Biochemist: Which surface of this bacterial BrnT family toxin does our nanobody cover?

The target sequence: MFEWDENKASLNLKKHGISFEKTQSCFSDPGIVMGHDLSHSGNEDRYIGIAKSEAGRILTFIFTIRRARNGKETFRIISSRQASSKERKAYPR

The starting nanobody: QVQLQESGGGLVQAGGSLRLSCAASGRISINANRGWYRQAPGKERELVATIPLPGRPTYADSVRGRFTIARDNAKNTVYLQMNSLNPEDTAVYYCNANELDSRTLEILDYWGQGTQVTVSS

Computed backbone of the complex, before any changes:
Amino acid sequence: MFEWDENKASLNLKKHGISFEKTQSCFSDPGIVMGHDLSHSGNEDRYIGIAKSEAGRILTFIFTIRRARNGKETFRIISSRQASSKERKAYPR
Amino acid sequence: QVQLQESGGGLVQAGGSLRLSCAASGRISINANRGWYRQAPGKERELVATIPLPGRPTYADSVRGRFTIARDNAKNTVYLQMNSLNPEDTAVYYCNANELDSRTLEILDYWGQGTQVTVSS
């Protein structure tokens, strides 16, 4: 299950040319890698992901995870962009 | 300090069942890709099952339909339910986790010390 702030999605599309819908497709990529976004010191844990979108581009995206009592997980997409050269090297083939 | 700890191995008769557990501690994210591998004597370590957080579990063909991988996020623990065991399943089973280090952009790869599973005929 996925969610996001629509204002942030619109700003991200304008700034980076990447929709959060396209970013959602990255979560179906079996090659996805993710870890804690240690650069963030706010109230919520943030994660960085690197994965290939359905369109074949490797994206770097920031998200949070919310877990319901029934164990269902909701991924909240915060930002997304094309992966840098350095970030692409972390993506497995 | 132990990052991944397996438990639940042992001796079981053919046709029996075991459940392996892999508890993660420290900084290993509950969102890391988790998996089980095994190594029989004289053989290479092979993938048994994976459970990525956003994706569906995957299984080696040799265990599909008999083994089930599951995740308990509250305990940061991954399980491998092994049913219909046969002697060919005898091996040391290792749990694995990997995650991206956001500072260095390297993949951090963690392995447990292994737990022995022996299936007698």
């Amino acid at each position: 299950m996925f969610e996001w702030d629509e204002n942030k999605a619109s700003l991200n599309l304008k700034k980076h040319g990447i929709s959060f819908e396209k970013t959602q497709s990255c979560f179906s990529d079996p090659g996805i890698v993710m870890g804690h976004d240690l650069s963030h010191s706010g109230n919520e844990d943030r994660y960085i992901g690197i994965a290939k979108s359905e369109a074949g581009r490797i994206l770097t995206f920031i998200f949070t995870i919310r877990r319901a009592r029934n164990g269902k997980e909701t991924f909240r997409i915060i930002s997304s962009r094309q992966a840098s050269s350095k970030e692409r090297k972390a993506y497995p083939r | 300090q132990v990052q991944l700890q397996e438990s639940g191995g042992g001796l079981v008769q053919a046709g029996g069942s075991l459940r392996l557990s892999c508890a993660a501690s420290g900084r290993i994210s509950i969102n890391a890709n988790r998996g089980w591998y095994r190594q029989a004597p004289g053989k290479e370590r092979e993938l048994v099952a994976t459970i990525p957080l956003p994706g569906r579990p995957t299984y080696a063909d040799s265990v599909r339909g008999r083994f089930t991988i599951a995740r308990d996020n509250a305990k940061n623990t991954v399980y491998l339910q092994m049913n219909s065991l046969n002697p060919e399943d005898t091996a040391v089973y290792y749990c694995n986790a990997n995650e991206l280090d956001s500072r260095t952009l390297e993949i951090l790869d963690y392995w447990g010390q292994g737990t022995q599973v022996t299936v007698s005929s």

Structural biologist: It covers a largely hydrophobic stretch of strands, with neighbouring loops and helices. All structures and binding outcomes here are computed predictions, not experimental measurements. Numbering runs sequentially along each chain, without an antibody scheme.

CDR1 meets target Ile32 and Tyr47, and CDR2 meets target Phe27, Met34 and Phe75. CDR3 pairs its backbone with target Met34 and reaches helical Lys86 and Glu87.

Biochemist: Each trial modifies the best design so far, the parent. What does P52T+R56N do in CDR2?

Structural biologist: Neither original residue touches the target consistently. Predicted binding is improved, and both substitutions are kept. Thr52 rests against target Pro30 and Ile32, while Asn56 hydrogen-bonds to the target's Phe27 backbone and touches Ser28. Binder Asn73 also meets target Glu73. Short polar side chains seem to fit here, though their contributions cannot be separated.

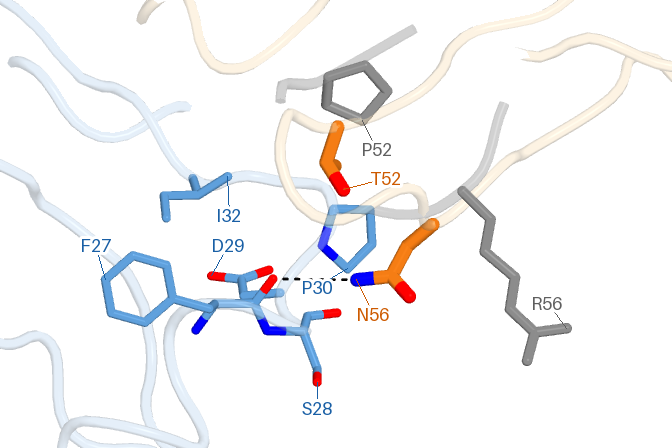
P52T+R56N near target Phe27, Ser28, Pro30 and Ile32, with old side chains gray, new ones orange and target residues blue. These views use one predicted model apiece and draw its polar contacts as dashes; the text counts only contacts that most of the models share.

Biochemist: What about P54F+T58R?

Structural biologist: Binder Pro54 lies against target Phe27, and binder Thr58 grazes target Pro30. Predicted binding is unchanged, so the parent stays. Phe54 reaches target Phe27, Ile32, Met34, Phe63 and Phe75, and Arg58 leans on target Pro30. However, binder Leu53 loses target Phe75 and binder Asn73 loses target Glu73, which may offset the gains.

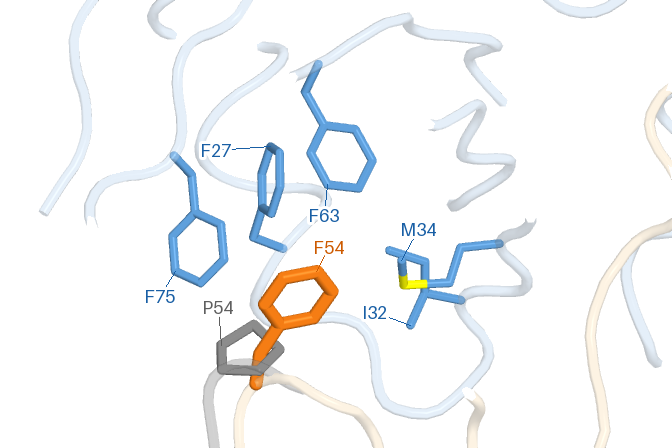
P54F with target Phe27, Met34, Phe63 and Phe75.

Biochemist: How does I30P+N31V+T58R fare?

Structural biologist: The old contacts are all faint: Ile30 with target Tyr47 and Ile65, Asn31 with target Met34, and Thr58 with target Pro30. This design comes out ahead in the prediction and becomes the parent. Binder Pro30 meets target Tyr47, Val31 nestles among target Met34, Gly35, Tyr47 and Phe63, and Arg58 touches target Pro30. Valine plausibly suits that nonpolar patch, but its effect is not isolated.

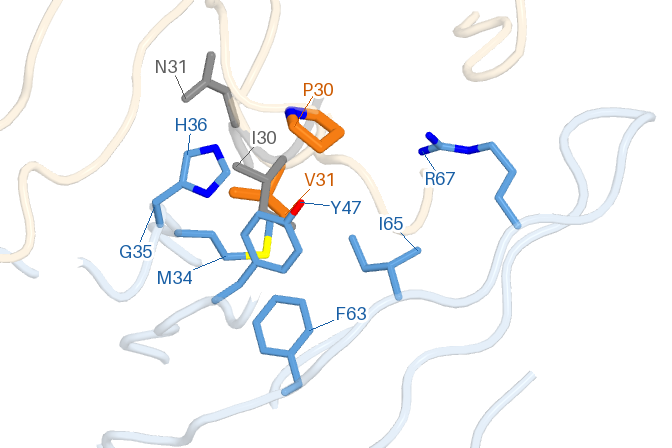
I30P+N31V with target Met34, Gly35, Tyr47 and Phe63.

Biochemist: And V31F+L53A+S102A?

Structural biologist: Val31 occupies that patch, Leu53 touches target Phe75, and Ser102 in CDR3 hydrogen-bonds to the target's His36 backbone. The modelled interaction gets much weaker. Phe31 sits against target Tyr47 and Ile65, Ala53 touches target Met34 instead, and Ala102 has no hydroxyl for the bond. Binder Pro30 also leaves target Tyr47. Disturbed packing and the missing bond could both matter.

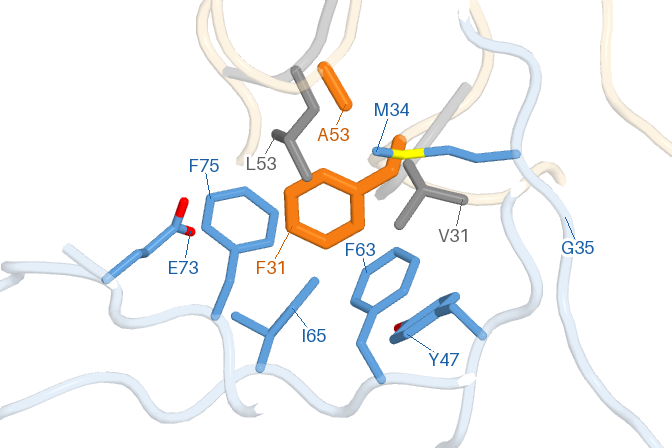
V31F+L53A with target Met34, Tyr47, Ile65 and Phe75.

Biochemist: What happens with L53Y+P54G?

Structural biologist: Leu53 and Pro54 contact target Phe75 and Phe27, respectively. The prediction is about level, and the parent is retained. Tyr53 lies against target Ile65, Glu73 and Phe75 and hydrogen-bonds to that glutamate. Gly54 makes no lasting contact, and binder Val31 loses target Phe63, so gains and losses may cancel.

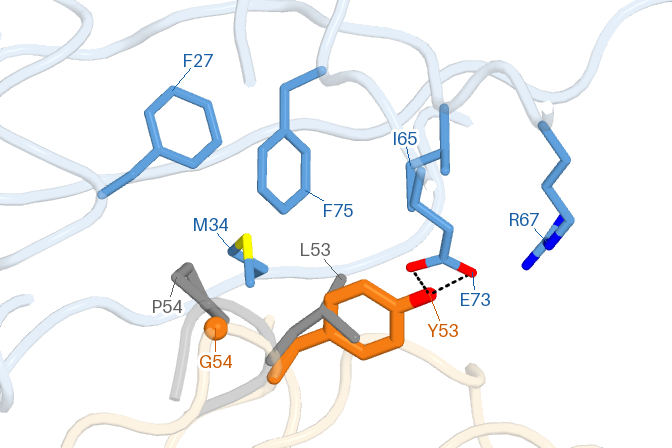
L53Y+P54G with target Phe27, Ile65, Glu73 and Phe75.

Biochemist: How about N56E+R58F+L105Q?

Structural biologist: Asn56 bonds to the target's Phe27 backbone, Arg58 touches target Pro30, and Leu105 in CDR3 rests on target Lys86 and Glu87. Predicted binding is greatly reduced. Phe58 and Gln105 keep the same partners, while Glu56 disengages. The lost hydrogen bond is a plausible cause, as is making the binder more negative near target Asp29.

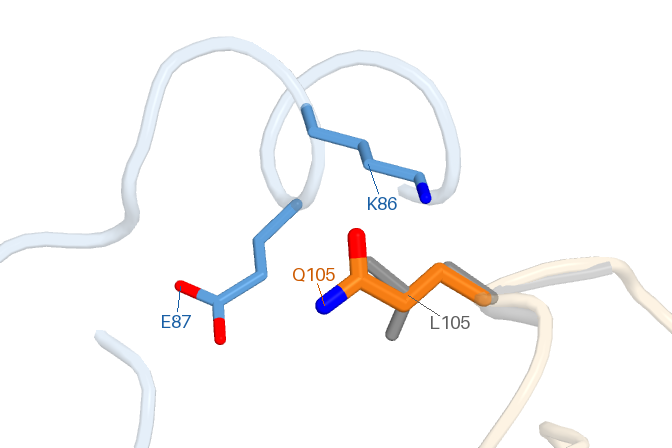
L105Q with target Lys86 and Glu87.

Biochemist: V31N+N56R+R58T restores starting residues. What follows?

Structural biologist: Val31 sits in the patch around target Met34, Asn56 bonds to target Phe27, and Arg58 meets target Pro30. The variant falls far behind in the prediction. Asn31 hydrogen-bonds to target Tyr47, but Arg56 and Thr58 have no stable partners. That bond apparently cannot replace what these positions give up together.

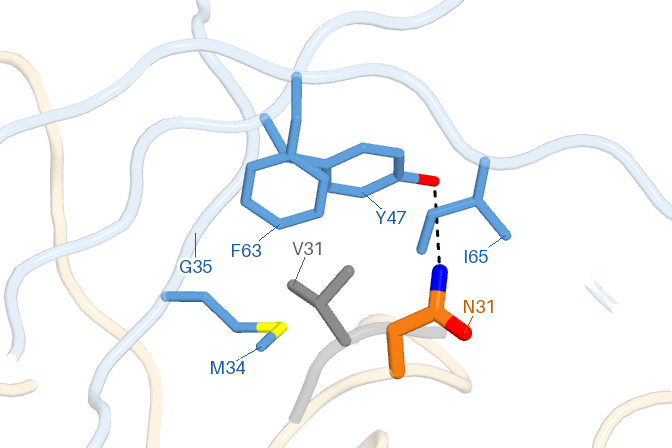
V31N with target Met34, Gly35, Tyr47 and Phe63.

Biochemist: What does L53I+N56S+I107P do?

Structural biologist: Leu53 touches target Phe75, Asn56 bonds to target Phe27, and Ile107 in CDR3 covers target Val33. This is expected to be a weaker binder. Ile53 preserves its contact, but Ser56 only brushes target Phe27 and Pro107 loses hold of the target. Serine may be too short for the bond, and proline may constrain CDR3 awkwardly.

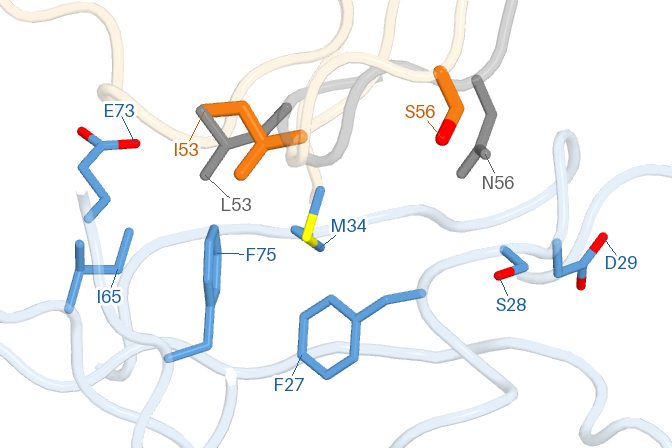
L53I+N56S with target Phe27, Ser28 and Phe75.

Biochemist: And L53Y+P54F?

Structural biologist: Again, Leu53 starts on target Phe75 and Pro54 on target Phe27. The modelled interaction gets stronger, and both substitutions enter the parent. Tyr53 contacts target Ile65, Glu73 and Phe75, with hydrogen bonds to target Arg67 and Glu73. Phe54 fits among target Phe27, Met34, Phe63 and Phe75, although binder Val31 loses target Phe63.

This differs from the L53Y+P54G trial only at position 54, which supports a role for the phenyl ring. Since Phe54 brings no net gain in the earlier trial alongside Leu53, the aromatic neighbours may work best together.

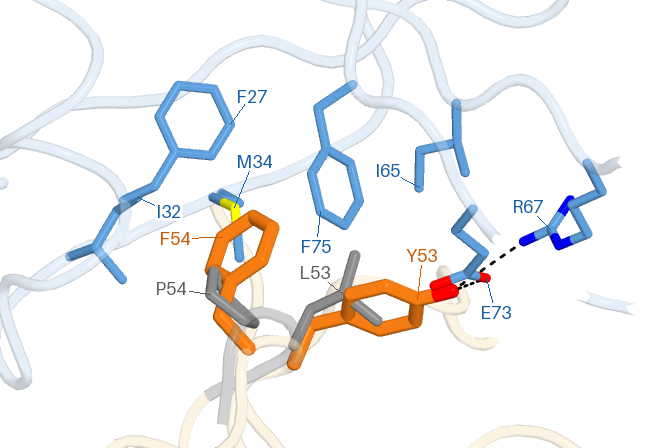
L53Y+P54F with target Phe27, Met34, Arg67, Glu73 and Phe75.

Biochemist: What comes of F54G+L100Y?

Structural biologist: Phe54 fills that aromatic cluster. Leu100 in CDR3 shares a backbone hydrogen bond with target Met34 and contacts target Met34, Ile48 and Ile50. Predicted binding is reduced. Gly54 leaves the cluster vacant. Tyr100 keeps leucine's contacts and adds target Val33 and Ala90, but binder Ser102 loses its backbone bonds to target His36 and Leu38. Either the vacancy or a shifted CDR3 could be responsible.

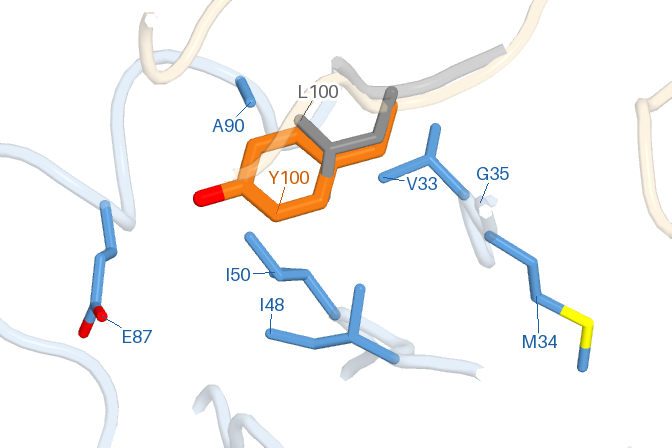
L100Y with target Val33, Met34, Ile48, Ile50 and Ala90.

Biochemist: How does S29T+P57T+L100E compare?

Structural biologist: Ser29 skims target His36 and Tyr47, Pro57 skims target Pro30, and Leu100 holds its hydrophobic site. The design is expected to be a much weaker binder. Both threonines remain peripheral. Glu100 retains the backbone bond and touches target Val33 and Ile50, but stops packing against target Met34 and Ile48. Placing a charge on this greasy surface is probably costly. Binder Arg58 also approaches the like-charged target Arg93.

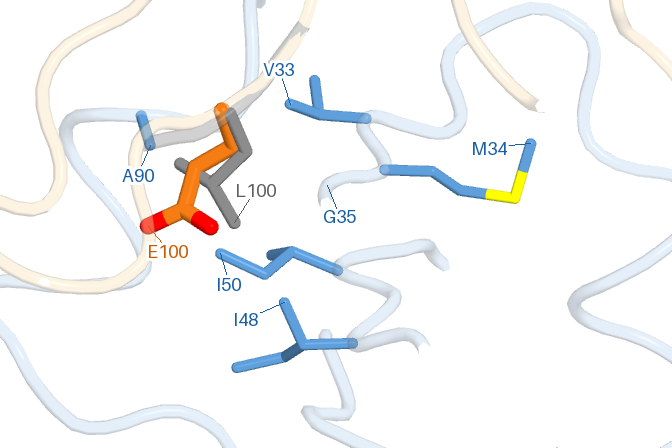
L100E with target Val33, Met34, Ile48 and Ile50.

Biochemist: What about V31F+Y53A?

Structural biologist: Val31 touches target Met34, Gly35 and Tyr47, while Tyr53 combines ring packing with bonds to target Arg67 and Glu73. Predicted binding is sharply reduced. Phe31 reaches target Met34, Tyr47, Phe63, Ile65 and Phe75, but Ala53 merely grazes target Met34, and binder Phe54 loses target Phe63. The new ring seemingly cannot compensate for the tyrosine and may compete with Phe54 for room.

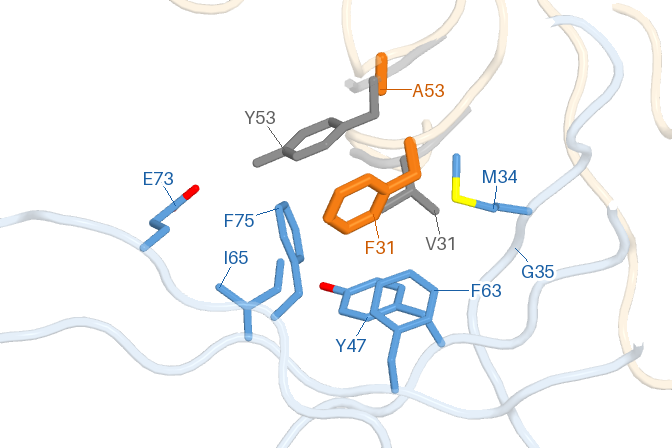
V31F+Y53A with target Tyr47, Phe63, Ile65, Glu73 and Phe75.

Biochemist: And Y53F+I107G?

Structural biologist: Tyr53 bonds to target Arg67 and Glu73, and Ile107 covers target Val33. The modelled interaction gets far weaker. Phe53 still meets target Ile65 and Phe75 but makes neither bond, and Gly107 loses contact. The hydroxyl probably matters, though glycine also removes packing and may loosen CDR3.

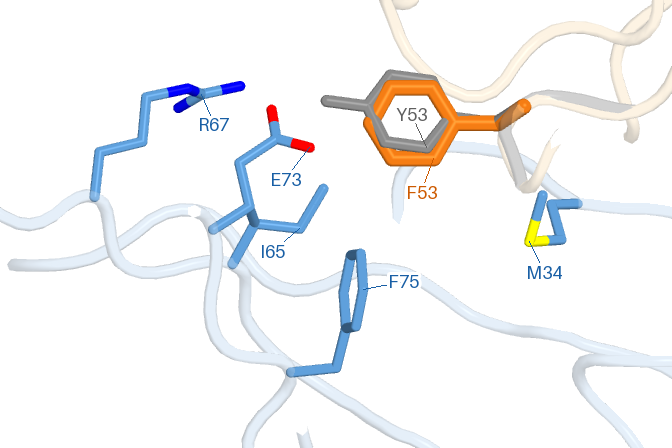
Y53F with target Ile65, Arg67, Glu73 and Phe75.

Biochemist: What does L100N+S102G do within CDR3?

Structural biologist: Leu100 lies on target Met34, Ile48 and Ile50, and Ser102 bonds to the target backbone at His36 and Leu38. This comes out far behind in the prediction. Asn100 keeps the backbone pairing and adds a bond to the target's Val33 backbone, yet leaves both isoleucines. Gly102 loses serine's bonds, and binder Leu105 loses target Lys86. The added polar contact seems a poor exchange.

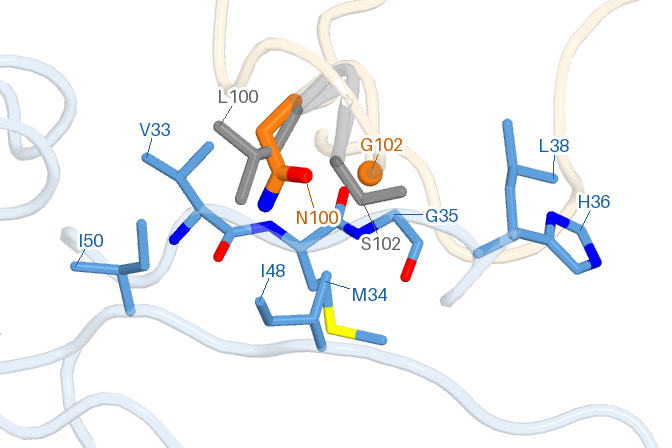
L100N+S102G with target Val33, His36, Leu38, Ile48 and Ile50.

Biochemist: How about F54L+I107M?

Structural biologist: Phe54 contacts target Phe27, Met34, Phe63 and Phe75, and Ile107 contacts target Val33. Predicted binding is reduced. Met107 keeps its partner, whereas Leu54 reaches only target Phe27 and Phe75. Leucine probably fills the site less completely, although methionine could contribute too.

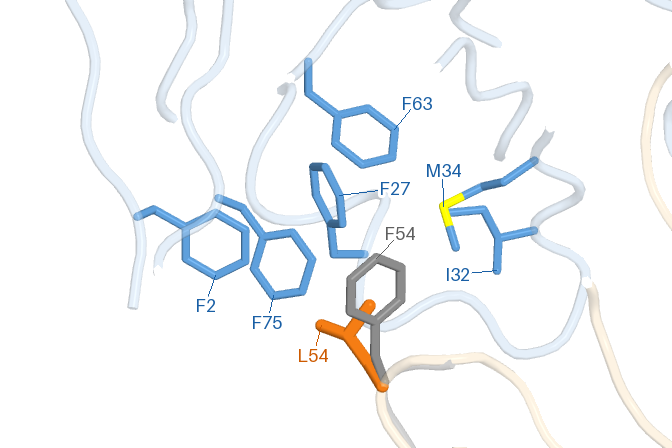
F54L with target Phe27, Met34, Phe63 and Phe75.

Biochemist: What happens with P57V+L100R?

Structural biologist: Pro57 lightly touches target Pro30, and Leu100 occupies the site by the target isoleucines. A much weaker binder is expected. Val57 makes no persistent contact. Arg100 keeps the backbone bond, runs along target Val33, Ile48, Gly49 and Ile50, and forms a salt bridge with target Glu87. Those contacts alone do not explain the drop; partly burying a charge may cost more than the bridge returns.

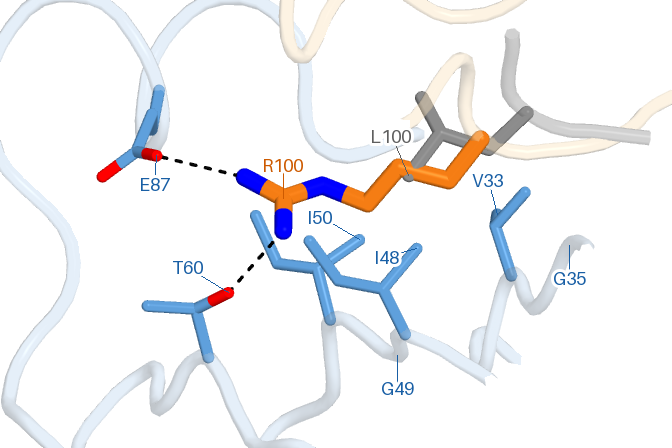
L100R with target Val33, Ile48, Ile50 and Glu87.

Biochemist: And N33D+F54Y?

Structural biologist: Asn33 in CDR1 hydrogen-bonds to the target's Ile32 backbone, and Phe54 sits in the aromatic cluster. The modelled interaction gets much weaker. Asp33 disengages, Tyr54 retains only target Phe27 and Phe75, and binder Asn56 loses its contact with target Pro30. Aspartate lacks asparagine's side-chain hydrogen-bond donor, and a hydroxyl may fit the cluster poorly; either could account for this.

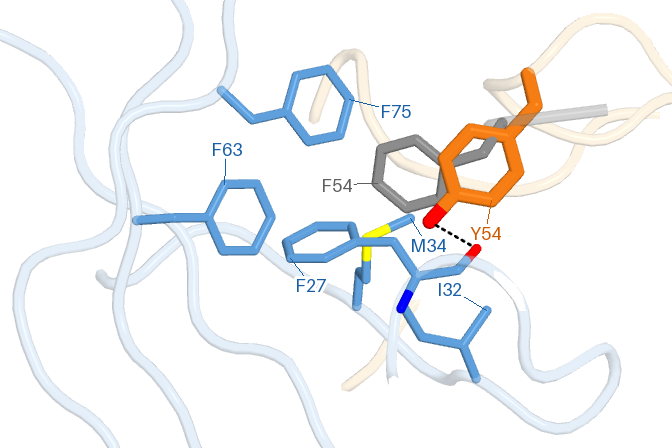
F54Y with target Phe27, Met34, Phe63 and Phe75.

Biochemist: How does S29P+F54L+N56F fare?

Structural biologist: Ser29 brushes target His36 and Tyr47, Phe54 fills the cluster, and Asn56 bonds to target Phe27 while touching target Ser28 and Pro30. The variant comes out behind in the prediction. Pro29 settles against target His36, but Leu54 again misses target Met34 and Phe63, and Phe56 keeps only target Ser28. The CDR2 losses likely outweigh the new contact.

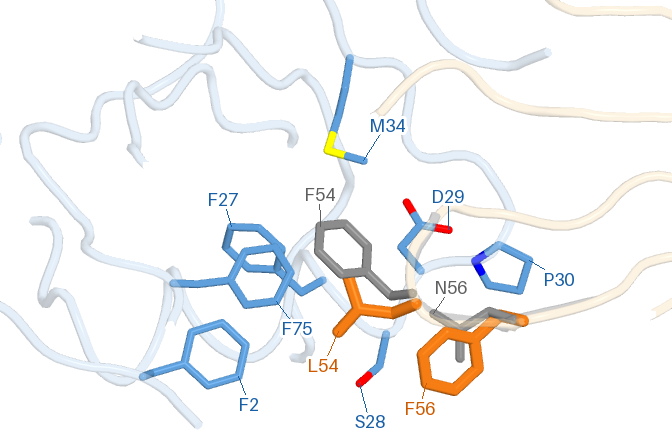
F54L+N56F with target Phe27, Ser28, Pro30, Met34 and Phe75.

Biochemist: Which design is best overall?

Structural biologist: The parent from the L53Y+P54F trial, carrying I30P+N31V+P52T+L53Y+P54F+R56N+T58R. Its predicted binding is greatly improved over the start, and its interface is modelled with confidence.

Its sequence: QVQLQESGGGLVQAGGSLRLSCAASGRISPVANRGWYRQAPGKERELVATITYFGNPRYADSVRGRFTIARDNAKNTVYLQMNSLNPEDTAVYYCNANELDSRTLEILDYWGQGTQVTVSS

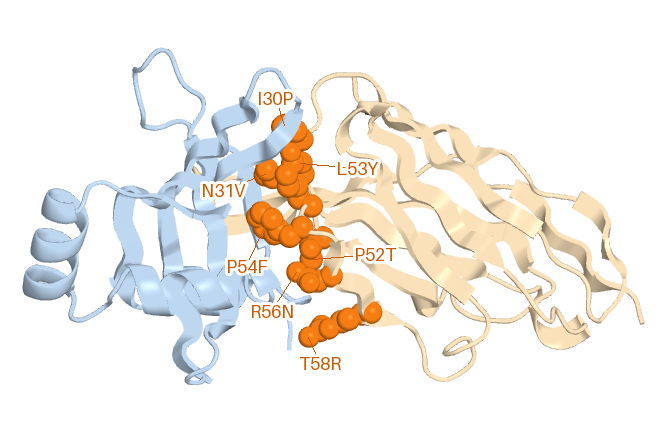
The whole final complex, with the target pale blue, the binder pale orange and side chains that differ from the start as orange spheres.

Biochemist: So what does this target want from a binder?

Structural biologist: The predictions favor well-fitted hydrophobic side chains bordered by neutral hydrogen-bonding ones. In CDR2, that means Phe54 in the target's aromatic cluster and Tyr53 beside it, reaching target Arg67 and Glu73. Thr52, Asn56 and Arg58 cover the region around target Pro30, with the asparagine bonding to backbone.

In CDR1, they favor compact Val31 and the amide of Asn33. In CDR3, they favor Leu100 over target Ile48 and Ile50, Ser102 for bonds to the target backbone, and Ile107 against target Val33.

Designs fall behind in the prediction when they put charge or an amide at binder position 100, put phenylalanine at 31, replace Phe54, or remove the hydrogen-bonding groups found at 33, 53, 56 or 102. Those substitutions all come with others, so each warning is an inference. An extra hydrogen bond or salt bridge does not by itself improve predicted binding.